A histidine on a helix of the tyrosine recombinase XerC sits amid the site this 75-residue minibinder covered, between a cluster of basic side chains and a patch of leucines. Every structure and outcome here was predicted by computation, and none was measured.

Target: MKLRDIQHRWLQQLEGERGLAQLTIKNYSRLTGIDIELLERQGIEATGQLTRPLFERLLVGWRREGLGERSIALKLSAWRTFVQYMLDYQHLSDDPLSGLKAPKIPKRLPKNLDVDSISHLLELPLDDEIAIRDSAMMELLYSSGLRLAELVSLDMDSIDLRYGQLRVVGKGSKTRIVPVGKVAIKAIQRWLKVRAIWLAARPEVALFISQRNQRISQRTVQQRLNFWGKQQGVVGNLHPHKLRHSFASHMLESSGDLRAVQELLGHANLSTTQVYTHLDFKRLAEVYDAAHPRATKGKKSS

Starting binder: PSDEEIDELEVEVERLGREGRFDEAIERIAEFLGRDPEEIRRRFEPLIEKFGADPLTMQAALQIMLFKLIAEAQQ

Folding the sequences together gives this model.
């Protein structure tokens, strides 16, 4: 039986199991399918040819192609699951992946996505105008820790690109002023050029618009983030709240200032006697500039 | 859970924290996640120990804990 036929049976069995997300199955199909196609071009199409040396060569090849440690770990995870299926159904007698170690993945604390994973995710190929818009949205979600509803509600006058400030109206019509990192500013500047072309002088106050020149919907943002999550190698669905959560976690780890992070997220309860001041923003901006991974252009990890 | 359901939970937990109702917030989070409230309390306590137990710090810690728990539940 050919390896591709066995892969098809494996994936069909996974579809029959409860609790396994359909996207996970699609990722397993894509990740292993790419390698199976390569192997077929080399005349490798039977399970008996799946040896430890073969997988060692695949690993070297993945590294030569420039795959990062996370992408290699995802490929190994998919292959271990497929190999286990082949062992269980006696298509293999020995585990060729036994003892083969995945690259170290940064341990979570606190989190889902570390700073390096976020950096990889946000570096989108800017091949078309929709990608340019999506890059700006994702950079801003992470840069300023916005809720999805807050992002889609932004108007052109909400952002001051010269000073890197963003006015955000949250739940209960509470307003906060938050910093915007230089990486996000640059992404927004690229988007504004595209936005102007799409509108062709038509008036529109929304910062982010759809291809119909209307304020972008929450659903569209969700769909685009999920698309880019898949393209950038994220396992599972990429939800907008994951970028906000990553912002909060990374800021807390870097600054150690839980209260500043709360204020940046819009969770602070300002009493009716407190009024936002320029001094309040300066304090938050100082914490932000010292701590946020994308606060300055080209800043290296310190 | 949908992004709308998560946002609604965040707002509710924020309100409960503002009102000083931390135990109720923990129980609401546990209900949303289908987990034991005591398990959620054990996640909250280290944050308070590390950062402080004043009401504003506890509100912030509650929100950060919620973010971590939702992210873990979706893996």
């Amino acid at each position: 039986m050919k390896l591709r036929d066995i892969q098809h049976r494996w994936l069909q069995q996974l579809e029959g199991e409860r609790g396994l997300a359909q996207l996970t199955i699609k990722n397993y199909s894509r990740l292993t399918g790419i390698d199976i196609e390569l192997l077929e071009r080399q005349g490798i199409e039977a399970t008996g040819q799946l040896t430890r040396p073969l997988f060692e060569r695949l690993l070297v090849g993945w590294r030569r192609e420039g795959l990062g440690e996370r992408s290699i770990a995802l490929k190994l995870s998919a292959w271990r699951t497929f190999v286990q299926y082949m062992l269980d159904y006696q298509h293999l007698s020995d585990d060729p992946l036994s003892g083969l170690k995945a690259p170290k993945i940064p341990k979570r604390l606190p989190k889902n996505l570390d700073v390096d994973s976020i950096s990889h995710l946000l570096e989108l190929p800017l091949d078309d105008e929709i990608a340019i818009r999506d890059s700006a949205m994702m950079e801003l979600l992470y840069s300023s820790g916005l809720r999805l509803a807050e992002l889609v509600s932004l108007d052109m006058d909400s952002i001051d690109l010269r000073y890197g400030q963003l006015r955000v109206v949250g739940k209960g019509s509470k307003t906060r002023i938050v910093p915007v990192g230089k990486v996000a500013i640059k992404a927004i500047q690229r988007w504004l050029k595209v936005r102007a072309i799409w509108l062709a002088a038509r008036p529109e106050v929304a910062l982010f618009i759809s291809q119909r020149n209307q304020r972008i919907s929450q659903r569209t943002v969700q769909q685009r983030l999920n698309f880019w999550g898949k393209q950038q190698g994220v396992v599972g669905n990429l939800h907008p709240h994951k970028l906000r959560h990553s912002f909060a976690s990374h800021m807390l780890e870097s600054s150690g200032d839980l209260r500043a992070v709360q204020e940046l997220l819009g969770h602070a309860n300002l009493s009716t006697t407190q009024v936002y001041t320029h001094l309040d923003f300066k304090r938050l901006a100082e914490v932000y500039d010292a701590a946020h991974p994308r606060a300055t252009k080209g800043k290296k990890s310190s | 859970p949908s992004d709308e359901e998560i946002d609604e939970l965040e707002v509710e937990v924020e309100r409960l924290g503002r009102e000083g109702r931390f135990d109720e917030a923990i129980e609401r989070i546990a209900e949303f996640l289908g987990r034991d409230p005591e398990e959620i309390r054990r996640r909250f306590e280290p944050l308070i120990e590390k950062f402080g137990a004043d009401p504003l710090t506890m509100q912030a810690a509650l929100q950060i804990m919620l973010f971590k728990l939702i992210a873990e539940a979706q893996q």

Binder helix 1 faced target Arg147, Lys171 and Arg244, while helix 4 ran past Leu258 and that histidine, His245. Below, residues numbered above 100 are the target's and the rest are the binder's. Each variant was built on the incumbent, the best design so far.

## Variant 1

Alanine 61 to lysine and isoleucine 64 to tyrosine changed helix 4, where Ile64 rested on Leu258 and Ala61 grazed it. The variant was expected to fall short of the incumbent in binding. It could not be placed reliably on the target, so no contacts explain why.

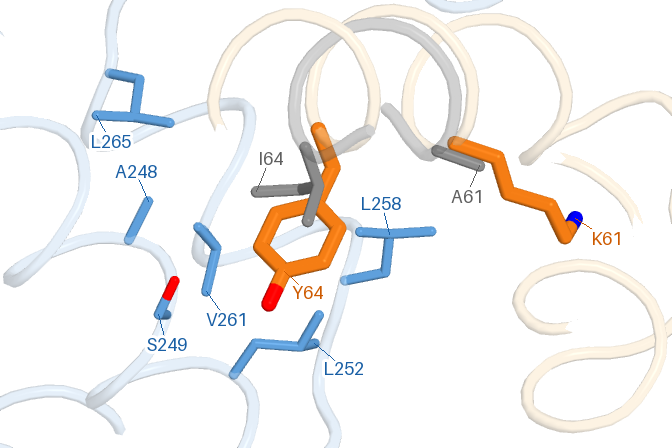
Isoleucine 64 to tyrosine and alanine 61 to lysine near target Leu252 and Leu258, with old side chains gray, new ones orange and target residues blue. In every panel, a dashed line is a polar contact in that particular model; the text goes by what most predictions agree on, which may be fewer bonds.

## Variant 2

Arginine 18 to phenylalanine, in helix 1 against Asn269, came with alanine 61 to methionine, beside Leu258. This binder roughly matched the incumbent in predicted binding and was not kept. Phe18 met His267 and Asn269, and Met61 reached Leu258, but Gln63 lost its hydrogen bond to His267, perhaps cancelling any gain.

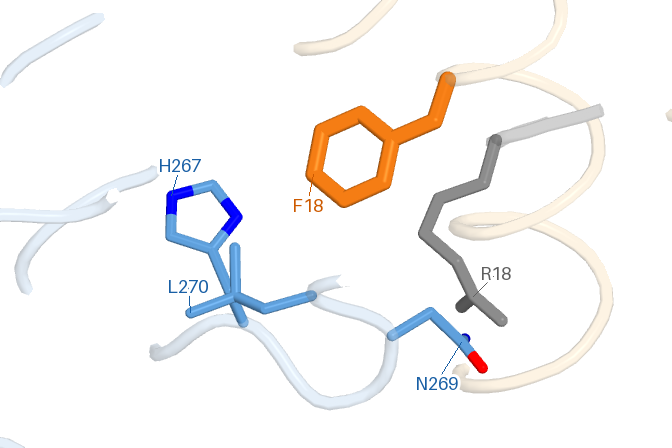
Arginine 18 to phenylalanine beside target His267 and Asn269.

## Variant 3

Glutamine 74 to valine replaced a helix 4 residue that skimmed His239 and Lys242. The change was expected to leave affinity about intact and was dropped. Val74 settled against His239, apparently to little effect.

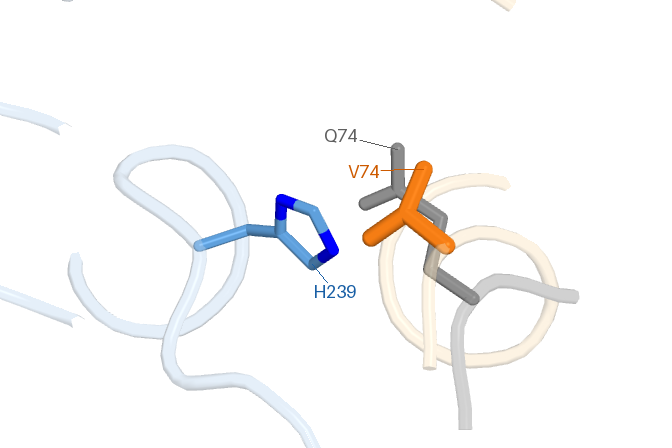
Glutamine 74 to valine near target His239, with the old binder overlaid on the new pose.

## Variant 4

Aspartate 3 to glutamate accompanied phenylalanine 67 to methionine. Asp3, in helix 1, had hydrogen-bonded to Gln222, while Phe67, in helix 4, lay among Arg244, His245, Ala248, Leu265 and His267. With both changes the complex was predicted to be more stable, and both were kept.

Glu3 now lay against Leu148, Pro240 and His241, hydrogen-bonding to the last. Met67 kept the ring's neighbours but lost a backbone hydrogen bond to His245. Either glutamate's reach or methionine's flexibility could have helped.

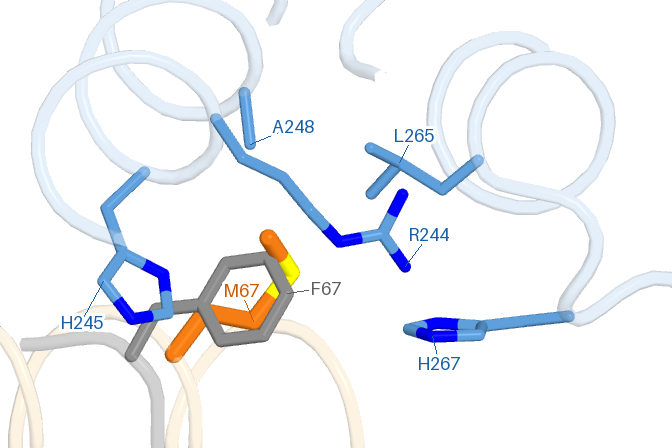
Phenylalanine 67 to methionine among target Arg244, His245, Ala248, Leu265 and His267.

## Variant 5

Isoleucine 64 to tyrosine and alanine 71 to threonine replaced helix 4 residues touching Leu258 and His245, respectively. The binder bearing them far outperformed the incumbent in modelled binding and took its place.

Tyr64 spread across Ala248, Ser249, Leu252 and Leu258, Thr71 stayed on His245, and Asp54 gained a salt bridge to Arg259. The ring plausibly covered more nonpolar surface, though its share was not isolated. Tyrosine's presence here also casts suspicion on Lys61 in variant 1.

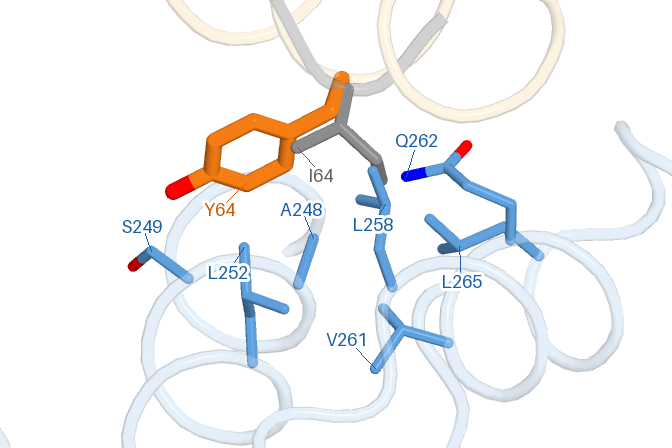
Isoleucine 64 to tyrosine by target Ala248, Ser249, Leu252 and Leu258.

## Variant 6

Tyrosine 64 to isoleucine took the ring off that patch, and isoleucine 70 to leucine altered a helix 4 residue brushing His241. The variant was expected to bind less well than the incumbent. Leu70 reached His245, but Ile64 touched only Leu258. The shrunken coverage is a likely cause, though Leu70 may have contributed.

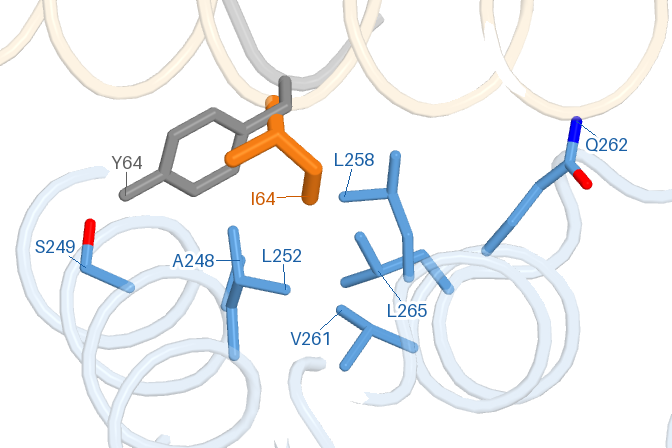
Tyrosine 64 to isoleucine by target Ala248, Ser249, Leu252 and Leu258.

## Variant 7

Phenylalanine 51 to tyrosine, in helix 3 against Leu252 and Leu258, was paired with alanine 61 to arginine, at the edge of Leu258. This binder was predicted to underperform the incumbent by a wide margin. Tyr51 made no lasting contact, Arg61 only grazed the leucines, and the Asp54 salt bridge disappeared. Like lysine earlier, a long cation probably suited this greasy spot near Arg259 poorly.

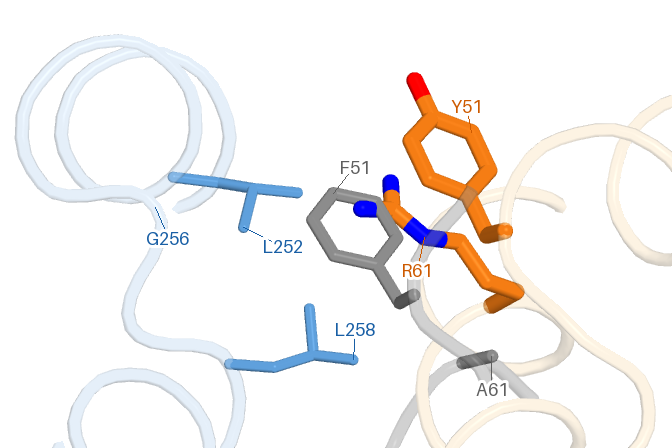
Phenylalanine 51 to tyrosine and alanine 61 to arginine near target Leu252, Gly256 and Leu258.

## Variant 8

Aspartate 54 to phenylalanine replaced the loop residue paired with Arg259, and threonine 57 to asparagine changed a helix 4 residue skirting Leu258 and Arg259. Together they were expected to lower affinity sharply. Asn57 hydrogen-bonded to Arg259, while Phe54 hardly reached it. A neutral hydrogen bond may have been a poor substitute for a charge pair.

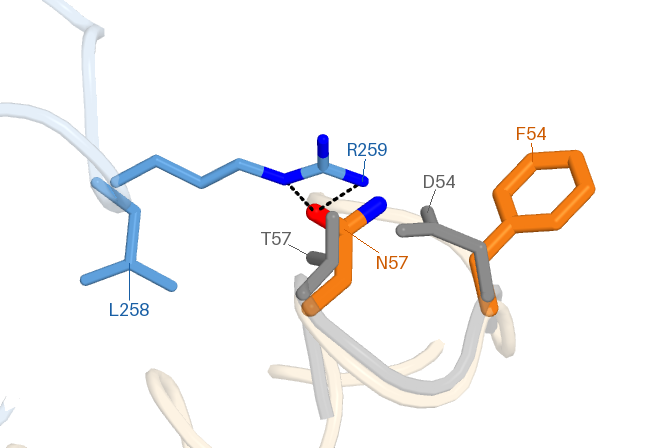
Threonine 57 to asparagine and aspartate 54 to phenylalanine near target Leu258 and Arg259.

## Variant 9

Isoleucine 6 to serine, in helix 1 against His241, came with alanine 61 to glycine, beside Leu258. The resulting complex was predicted to be less stable. Ser6 lost hold of His241, while Gly61 still grazed Leu258. Lost packing, glycine's weak helix propensity or both could be responsible.

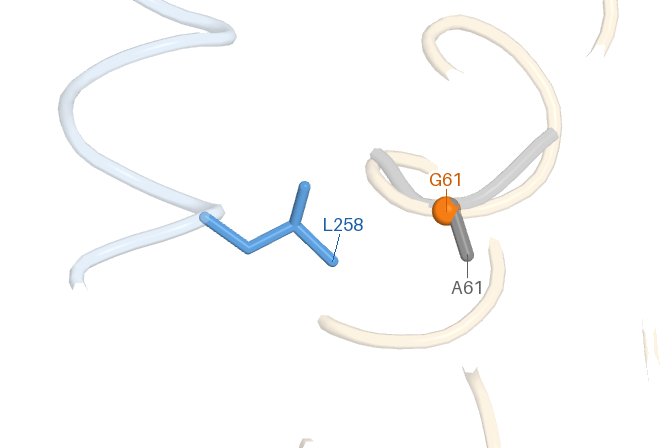
Alanine 61 to glycine beside target Leu258.

## Variant 10

Alanine 60 to valine enlarged a helix 4 residue nestled against Leu258, Arg259 and Gln262. The binder bearing it fell far below the incumbent in computed binding. Val60 kept Leu258 and Gln262, but the binder shifted, parting Tyr64 from Leu258 and Asp54 from Arg259. There was probably too little room for a larger side chain.

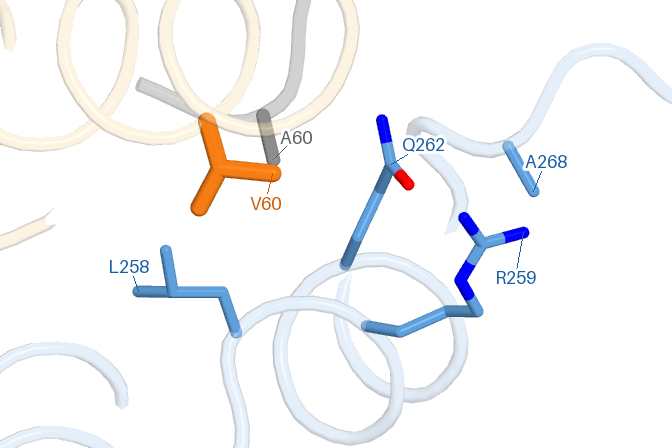
Alanine 60 to valine among target Leu258, Arg259 and Gln262.

## Variant 11

Alanine 60 to tyrosine, at the same spot, accompanied glutamate 14 to leucine. Glu14, in helix 1, had touched His267 and formed a salt bridge with Lys174. The variant was expected to fall far short of the incumbent. Leu14 lost the bridge, and although Tyr60 kept alanine's neighbours, Leu56 came off Arg259. Crowding and the lost charge are both plausible causes.

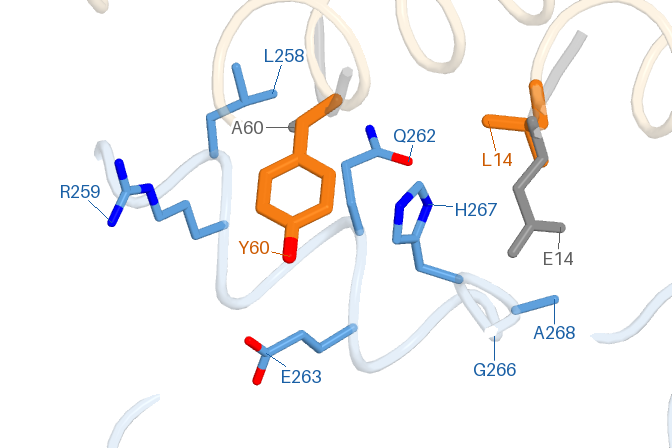
Alanine 60 to tyrosine and glutamate 14 to leucine near target Leu258, Arg259, Gln262 and His267.

## Variant 12

Leucine 56 to phenylalanine and glutamine 59 to leucine changed the start of helix 4. Leu56 had leaned on Arg259 and Leu270, and Gln59 had brushed Leu270. This binder underperformed the incumbent in predicted binding. Both new residues made only glancing contacts, suggesting that added hydrophobicity did not make up for Leu56's fit.

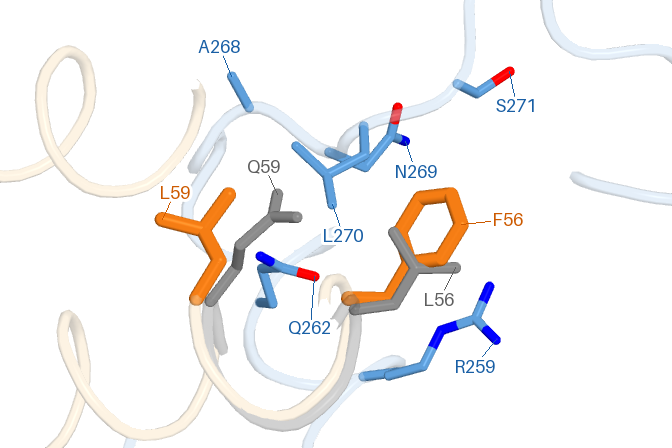
Leucine 56 to phenylalanine and glutamine 59 to leucine near target Arg259, Gln262, Asn269 and Leu270.

## Variant 13

Valine 11 to aspartate replaced a helix 1 residue lying against Lys171. The change was expected to raise affinity and was carried forward. Asp11 kept that contact and formed salt bridges with Arg147 and Lys171, while Glu10 gained a hydrogen bond to His245. A carboxylate likely complemented this basic cluster as valine could not.

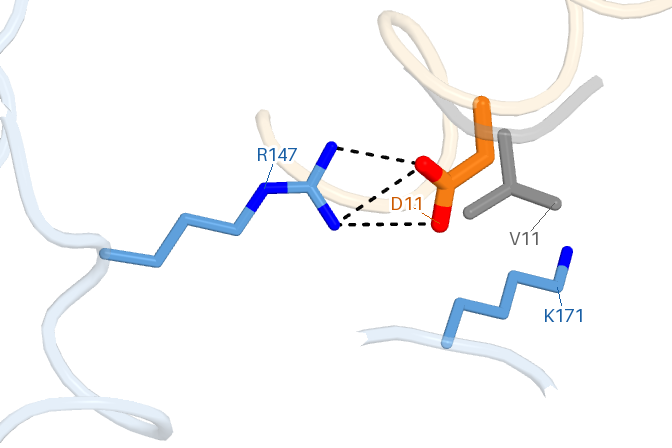
Valine 11 to aspartate beside target Arg147 and Lys171.

## Variant 14

Threonine 71 to alanine reverted a residue that by now hydrogen-bonded to His245. With this change, the complex was predicted to be less stable. Ala71 still touched His245, but that bond vanished, as did those from Glu10 to His245 and Gln74 to His241. Threonine's hydroxyl seems to have supported a small polar network.

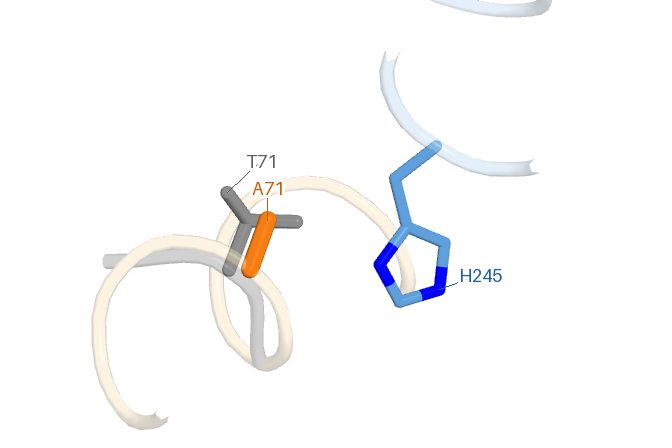
Threonine 71 to alanine beside target His245.

## Variant 15

Phenylalanine 51 to tyrosine, on Leu252 and Leu258, was combined with leucine 56 to glutamate, on Arg259. The binder bearing both was predicted to perform like the incumbent, which stayed. Tyr51 held both leucines, pointing to Arg61 as the likelier problem in variant 7. Glu56 formed a salt bridge with Arg259, but Asp11 lost its own with Lys171, possibly an even trade.

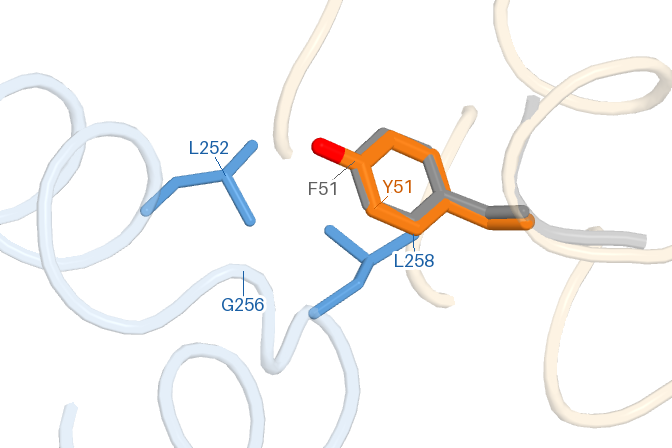
Phenylalanine 51 to tyrosine near target Leu252, Gly256 and Leu258.

## Variant 16

Leucine 56 to glutamate was then made alone, again opposite Arg259. The variant was expected to roughly equal the incumbent in binding and was not adopted. Glu56 exchanged packing for a salt bridge with Arg259, and the two interactions were apparently of similar worth.

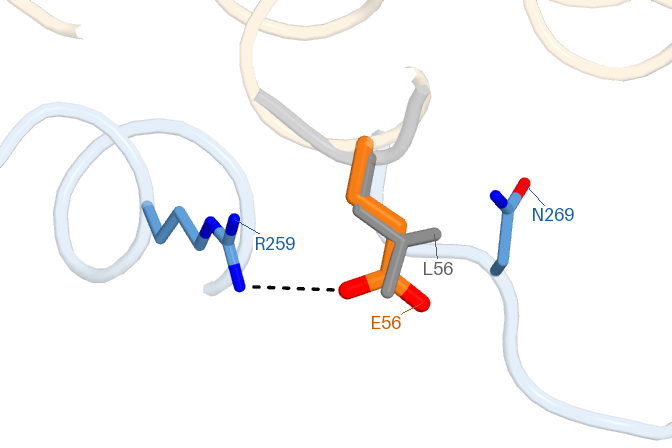
Leucine 56 to glutamate near target Arg259 and Asn269.

## Variant 17

Phenylalanine 51 to tyrosine, on the same leucines, came with lysine 68 to glutamine, in helix 4 at the fringe of Ser249. This binder about matched the incumbent in predicted binding, and neither change was kept. Tyr51 again held the leucines and Gln68 found no regular partner, suggesting both changes were simply tolerated.

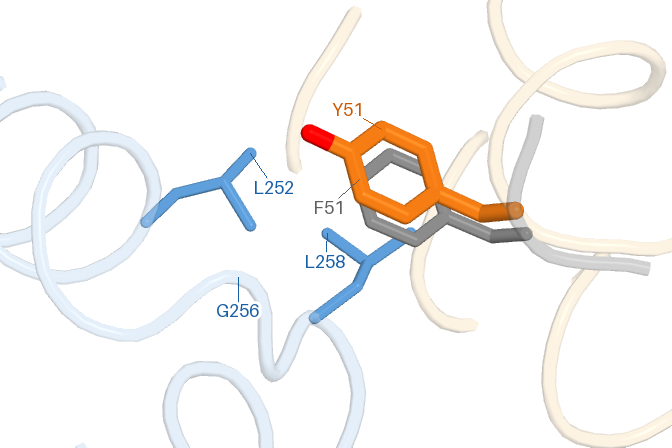
Phenylalanine 51 to tyrosine beside target Leu252, Gly256 and Leu258.

## What the predictions favored

The best design overall was variant 13: PSEEEIDELEDEVERLGREGRFDEAIERIAEFLGRDPEEIRRRFEPLIEKFGADPLTMQAALQYMLMKLITEAQQ

It carried aspartate 3 to glutamate, valine 11 to aspartate, isoleucine 64 to tyrosine, phenylalanine 67 to methionine and alanine 71 to threonine. Its interface was modelled with confidence, and its predicted binding was far better than the starting design's.

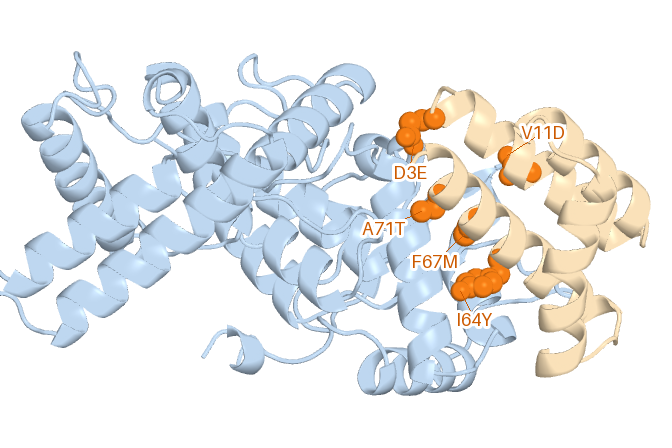
The whole final complex, with the target pale blue, the binder pale orange and side chains that differ from the start as orange spheres.

On helix 1, the predictions favored acids facing the target's basic cluster. Asp11 helped as a single change, joining Asp7 and Glu10 around Arg147, Lys171 and Arg244, while Glu3 and Ile6 met His241. Over Leu252 and Leu258, the best designs had aromatic rings, with phenylalanine or tyrosine at 51 and tyrosine at 64, though the latter was never tested alone. At His245 they paired the nonpolar Met67 with Thr71, whose small, hydrogen-bonding side chain was preferred to alanine.

The predictions also favored keeping alanine at 60, an acid at 54, and leucine or glutamate at 56 beside Arg259. The clearest thing to avoid was extra bulk at 60. On the weaker evidence of paired changes, they also discouraged lysine, arginine or glycine at 61, shrinking Ile6, and trading the acids at 14 and 54 for hydrophobic residues.